Student: The target is a phage tail tube protein from a Bacteroidales bacterium: MDAIGGRHRLFVNSQRYYLKGDPTYDVGGLKQTVINTVDGTSFTKEEYVNCSVSGTLAFTPSLDLGALRETKKATVMLECPNGQTIVFPEASFVDDQSVSGGEGEVAFAFAGSGKAKVMMP

The starting minibinder is: SKKELEKIEKTFLEEFKLVTKRFKIFHKEMDKEFKKLGKDKNDPEYQKQYDKINDILFKILKILLKERQEAKKQ

A model of the two together, with the target as the first chain:
Amino acid sequence: MDAIGGRHRLFVNSQRYYLKGDPTYDVGGLKQTVINTVDGTSFTKEEYVNCSVSGTLAFTPSLDLGALRETKKATVMLECPNGQTIVFPEASFVDDQSVSGGEGEVAFAFAGSGKAKVMMP
Amino acid sequence: SKKELEKIEKTFLEEFKLVTKRFKIFHKEMDKEFKKLGKDKNDPEYQKQYDKINDILFKILKILLKERQEAKKQ
Repeated sequence: MDAIGGRHRLFVNSQRYYLKGDPTYDVGGLKQTVINTVDGTSFTKEEYVNCSVSGTLAFTPSLDLGALRETKKATVMLECPNGQTIVFPEASFVDDQSVSGGEGEVAFAFAGSGKAKVMMP
Repeated sequence: SKKELEKIEKTFLEEFKLVTKRFKIFHKEMDKEFKKLGKDKNDPEYQKQYDKINDILFKILKILLKERQEAKKQ
């Protein structure tokens, strides 16, 4: 049985997109940062960081780049090789620094609203 | 068999599609209600309600994932 072995699978509102390589993701939530002042004191800052997932897609003939780039407030699901599933609620396509359209791949990034949920198998 | 696994996956994705459509509506309706009150996404009650809706979404998706897993066991 080879049910979920192998690579990550990416779904945006149930539409599958084919990853080229492993994606990068951040589940988000409250993050603490230590701020050191010039006089030697330290403070802790809490910032809420929205969840996100980014990476590279294979530029297959079925890839609708327009629909991908216009995606707003989607439920994005990332199935991981270890059996975990990560859900990014209300995620929208956000511009990336580069798009590599001539090399058979397309960069992507989605930013969700709030914290992603990691679901164990 | 391969065909049974494909059917199980197709069923899961169809259910996932329905859930995502319904939760888009729920988020949109919540946004409308807060807008009527003159409130936006910076209001702390917005975040509370948003989290409640998402918790339900996550519970439903967990059920769908488990149903797919159980179907594969036959």

Tutor: All the structures and binding effects here come from computation, not measurement.

Student: Does L61I in the binder weaken its interaction with the target?

Tutor: No, the interaction is predicted to tighten. Like leucine before it, Ile61 rests against target Val87 and Met119, and binder Lys17 now also touches target Ser14. Isoleucine branches closer to the backbone, which may suit this hydrophobic patch on the target's strands. This mutant becomes the parent sequence.

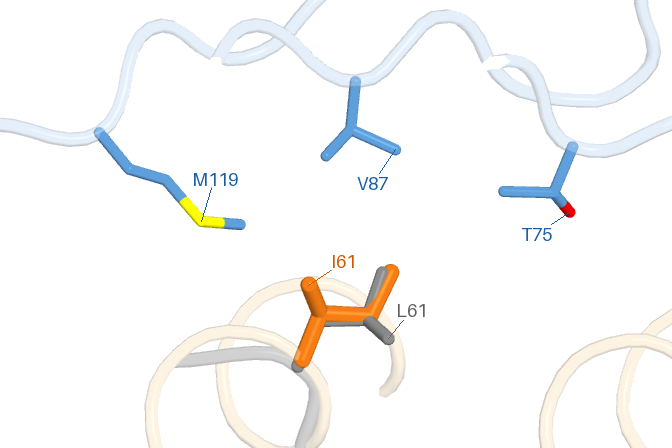
L61I, with the old side chain in gray, the new one in orange, and target Thr75, Val87 and Met119 in blue. Throughout, dashed lines are the polar contacts of just the one model drawn; the text goes by what most predictions agree on, which may be fewer bonds.

Student: How would binding shift if the binder took on F12L?

Tutor: It would likely weaken sharply. Phe12, on the binder's first helix, lies against target Met77, whereas the mutant cannot be placed reliably. Aromatic rings pair well with methionine, and the smaller leucine may not fill that space.

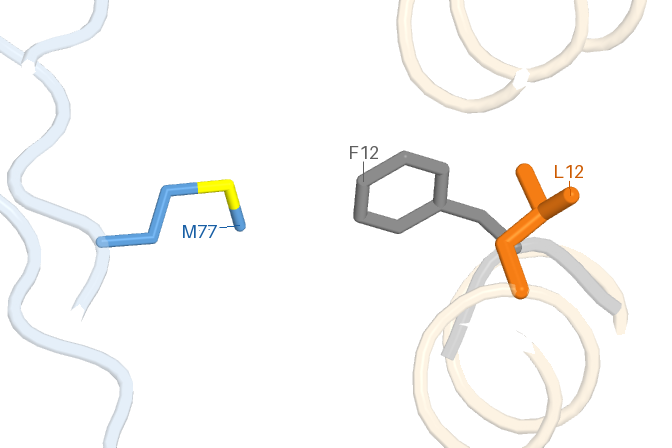
F12L beside target Met77.

Student: Is K41S/I61L/R68W better, worse or the same as the parent sequence for binding?

Tutor: Much worse, by prediction. It removes the binder's loop Lys41 from near the like-charged target Lys73, but also reverses the helpful L61I and gives up the salt bridge from binder Arg68 to target Glu79. With no dependable bound structure, the blame cannot be divided.

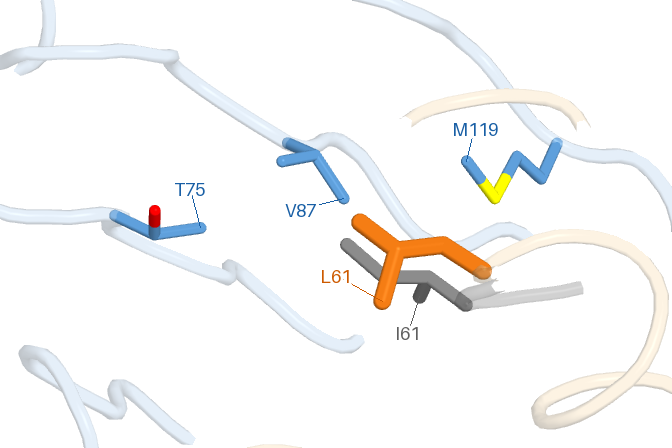
I61L with target Thr75, Val87 and Met119.

Student: Does the F16L mutant hold on to the target more tightly?

Tutor: Seemingly not; its predicted grip loosens greatly. Phe16, on the binder's first helix, spans target Ser14, Thr75 and Met77, and with leucine no convincing complex emerges. Being hydrophobic is apparently not enough here.

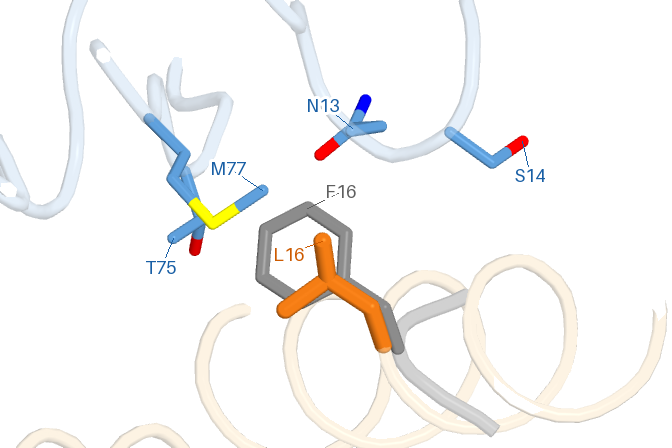
F16L laid onto the parent's pose, with target Asn13, Ser14, Thr75 and Met77.

Student: Does F16N/F58Y/L65V weaken the interaction?

Tutor: Yes, severely in the prediction, and the mutant's placement is uncertain. Besides losing the Phe16 ring, the binder adds a hydroxyl to Phe58, which sat among target Val87, Pro89, Lys117 and Met119, and shortens Leu65, which touched target Thr85. Any of these could disturb the packing.

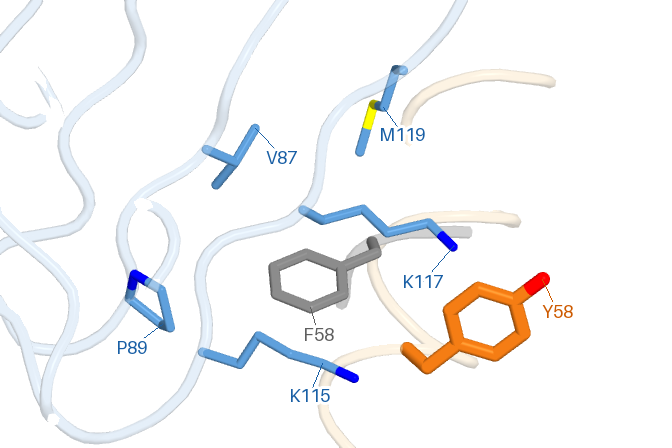
F58Y laid onto the parent's pose, with target Val87, Pro89, Lys117 and Met119.

Student: How would binding shift with H27Y/Q47E/K62M?

Tutor: It is expected to fall steeply. In the parent sequence, binder His27 hydrogen-bonds to target Glu90, binder Gln47 leans on target Tyr48, and binder Lys62 grazes target Met119. Tyrosine may not fit where histidine does, but without a trustworthy structure the cause stays open.

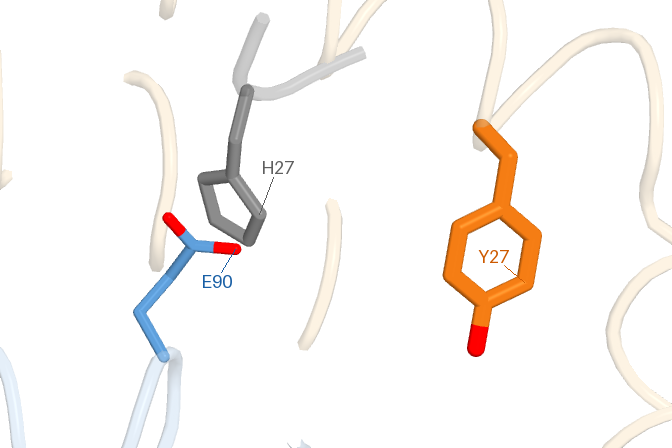
H27Y beside target Glu90.

Student: Is F16T better, worse or the same as the parent sequence?

Tutor: Far worse, as modelled. Threonine still touches target Thr75 and Met77 but no longer Ser14, and binder Tyr50 loses its hydrogen bond to the backbone of target Ser113. New contacts, including a hydrogen bond from binder Thr20 to target Thr75, do not compensate. A small side chain probably cannot replace the ring's broad surface.

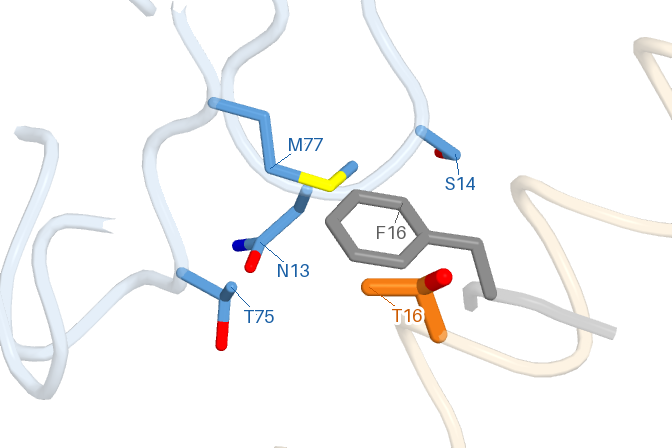
F16T with target Asn13, Ser14, Thr75 and Met77.

Student: Does the N54F mutant hold on more tightly?

Tutor: Seemingly not; its computed grip is far looser. Asn54, on the binder's second helix, sits against target Pro89, and the mutant finds no clear way to dock. There may be too little room for a bulky ring.

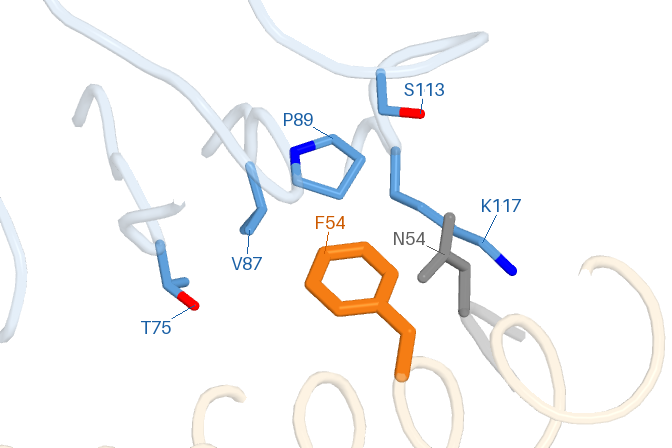
N54F with target Val87, Pro89 and Ser113.

Student: Does L65Y weaken the interaction?

Tutor: Yes, a large loss is predicted. Leu65, further along the binder's second helix, meets target Thr85, while the mutant's contacts cannot be trusted. Tyrosine is longer and has a polar tip, so it may crowd a spot that leucine fills comfortably.

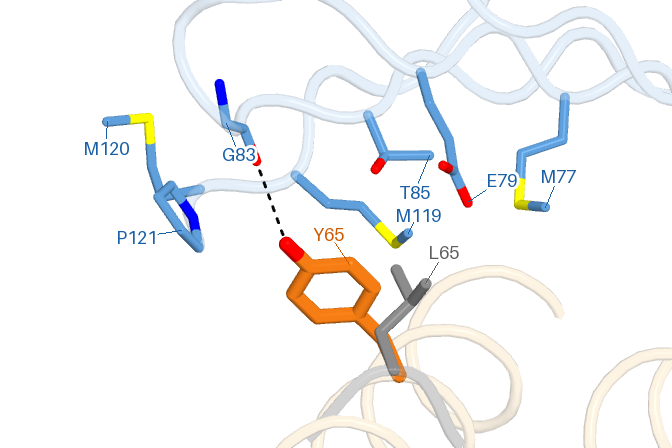
L65Y with target Met77, Glu79, Thr85 and Met119.

Student: How would binding shift if the binder took on K17T/K24Q/R68N?

Tutor: It would likely weaken a great deal. Binder Thr17 keeps the contact with target Ser14, and binder Gln24 hydrogen-bonds to the backbone of target Lys73, which the old lysine only brushed. Binder Asn68, however, makes no lasting contact. Losing the salt bridge to target Glu79 may outweigh any relief from the like-charged target Arg9, though that substitution is not isolated.

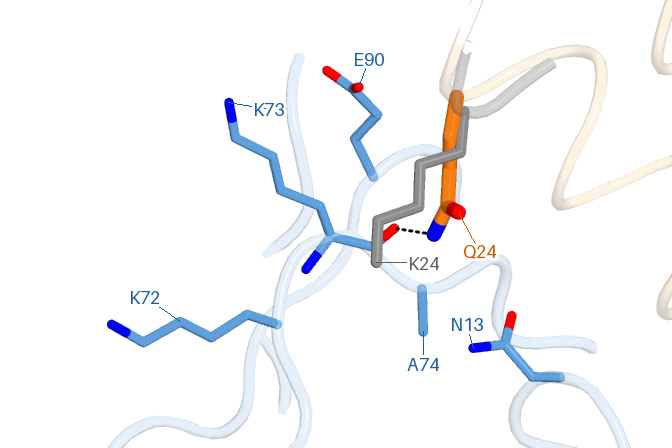
K24Q with target Lys72, Lys73 and Glu90.

Student: Is E9I/F16I/I61L better, worse or the same for binding?

Tutor: Much worse in the prediction, with no reliable bound arrangement. The binder gives up the salt bridge from its Glu9 to target Arg9, along with its Phe16 ring and its Ile61. The single substitutions make the latter two plausible causes, while the salt bridge's share is unknown.

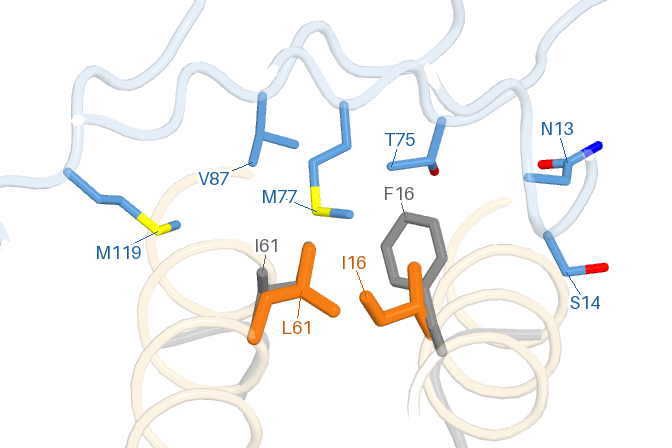
F16I/I61L laid onto the parent's pose, with target Thr75, Met77, Val87 and Met119.

Student: Does the F16Y/I61V/K62R mutant hold on more tightly?

Tutor: Seemingly not; its predicted grip stays similar. Binder Tyr16 keeps target Met77 and trades target Ser14 and Thr75 for Asn13, suggesting that another aromatic ring is tolerated. Binder Val61 loses target Val87 but keeps Met119, which binder Arg62 also meets, close to the like-charged target Lys117. Target Glu90 loses its hydrogen bond with binder His27, gains a salt bridge with binder Lys41 and nears the like-charged binder Asp31. Gains and losses may cancel, and the parent sequence still carries only L61I.

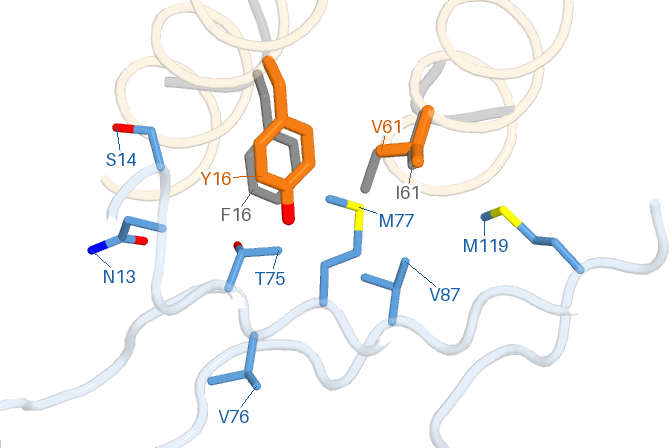
F16Y/I61V with target Asn13, Met77, Val87 and Met119.

Student: Does E14K/Y46W/Q47R weaken the interaction?

Tutor: No, the modelled interaction tightens. On the binder's second helix, Arg47 rests on target Tyr48 as glutamine did, and binder Trp46 just reaches target Ser113, where tyrosine had no stable contact. Binder position 14 has no steady partner before or after. Arginine can lie favorably against an aromatic ring, but these small contact changes do not clearly explain the gain. All three substitutions join the parent sequence.

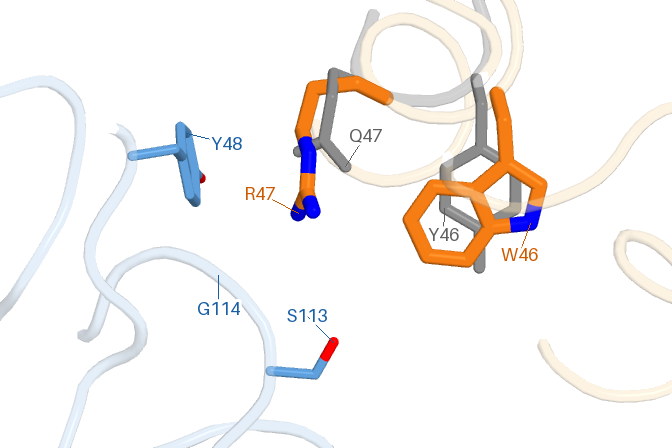
Y46W/Q47R with target Tyr48, Ser113 and Gly114.

Student: How would binding shift with H27V/K62S/Q74N?

Tutor: It is expected to weaken. Binder Val27 still touches target Glu90 but cannot make histidine's hydrogen bond. Binder Ser62 skims target Met119 much as lysine did, and the binder's terminal residue stays uninvolved. A nonpolar group beside a carboxylate is a plausible cost, though an unproven one.

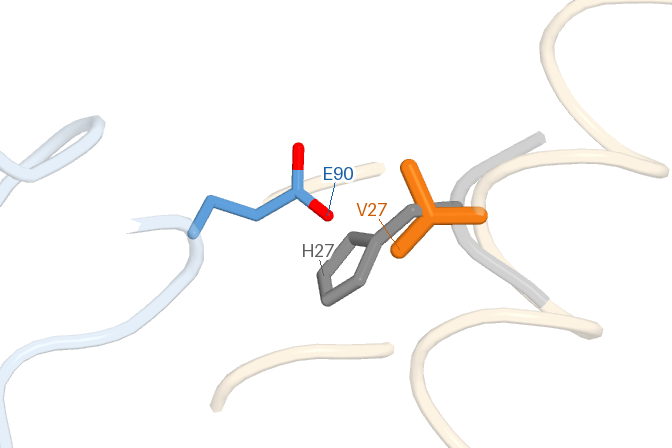
H27V beside target Glu90.

Student: Is H27R/R47M/K62W better, worse or the same as the parent sequence?

Tutor: Far worse, according to the prediction. Binder Arg27 forms a salt bridge with target Glu90 in place of the hydrogen bond, binder Met47 stays on target Tyr48, and binder Trp62 settles against target Met119 and Met120. Binder Asn54 even gains a hydrogen bond to the backbone of target Ser113. These contacts look favorable and do not explain the loss.

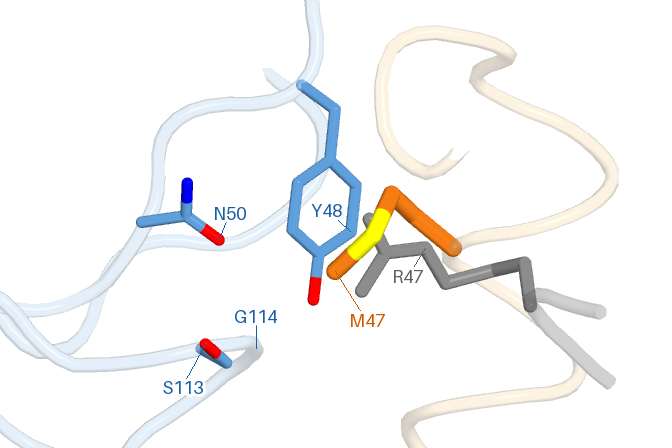
R47M with target Tyr48, Asn50, Ser113 and Gly114.

Student: Does the K2Q mutant hold on more tightly?

Tutor: Seemingly not; its computed grip is about the same. Neither lysine nor glutamine at the start of the binder's first helix keeps in contact with the target, so little effect makes sense. The substitution is not kept.

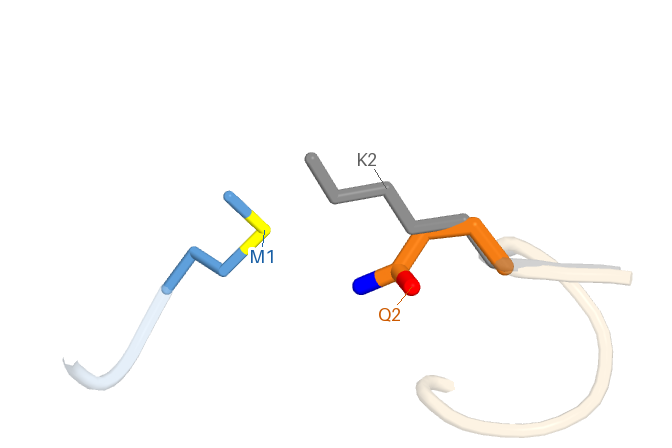
K2Q with target Met1.

Student: Which design comes out best overall?

Tutor: The one carrying E14K/Y46W/Q47R/L61I, which has a confidently modelled interface and is predicted to bind far better than the starting design: SKKELEKIEKTFLKEFKLVTKRFKIFHKEMDKEFKKLGKDKNDPEWRKQYDKINDILFKIIKILLKERQEAKKQ

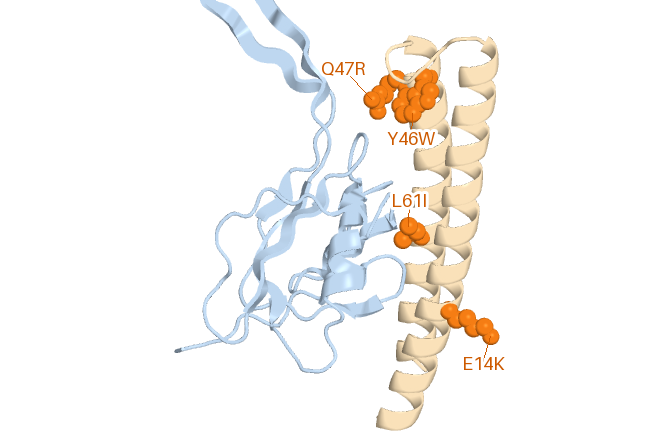
The whole final complex, with the target in pale blue, the binder in pale orange and the side chains that differ from the start as orange spheres.

Student: What does this target want from a binder?

Tutor: The predictions favor well-fitted hydrophobic side chains across its strands. The clearest needs are aromatic rings at binder positions 12 and 16, against target Met77, and isoleucine over leucine at binder position 61, against target Val87 and Met119. Binder Phe58 sits in that same patch, though it is never varied alone.

Around this core, the best model keeps salt bridges from binder Glu9 and Arg68 to target Arg9 and Glu79, respectively, and hydrogen bonds from binder His27 and Tyr50 to target Glu90 and the Ser113 backbone. Their individual worth is less certain, and one mutant loses the histidine's bond at no net cost. Binder Lys14, Trp46 and Arg47 are favored as a group, with the arginine on target Tyr48.

The predictions argue against smaller, nonaromatic residues at binder positions 12 and 16, against bulky rings in place of binder Asn54 or Leu65, and against assuming that added contacts make a better design.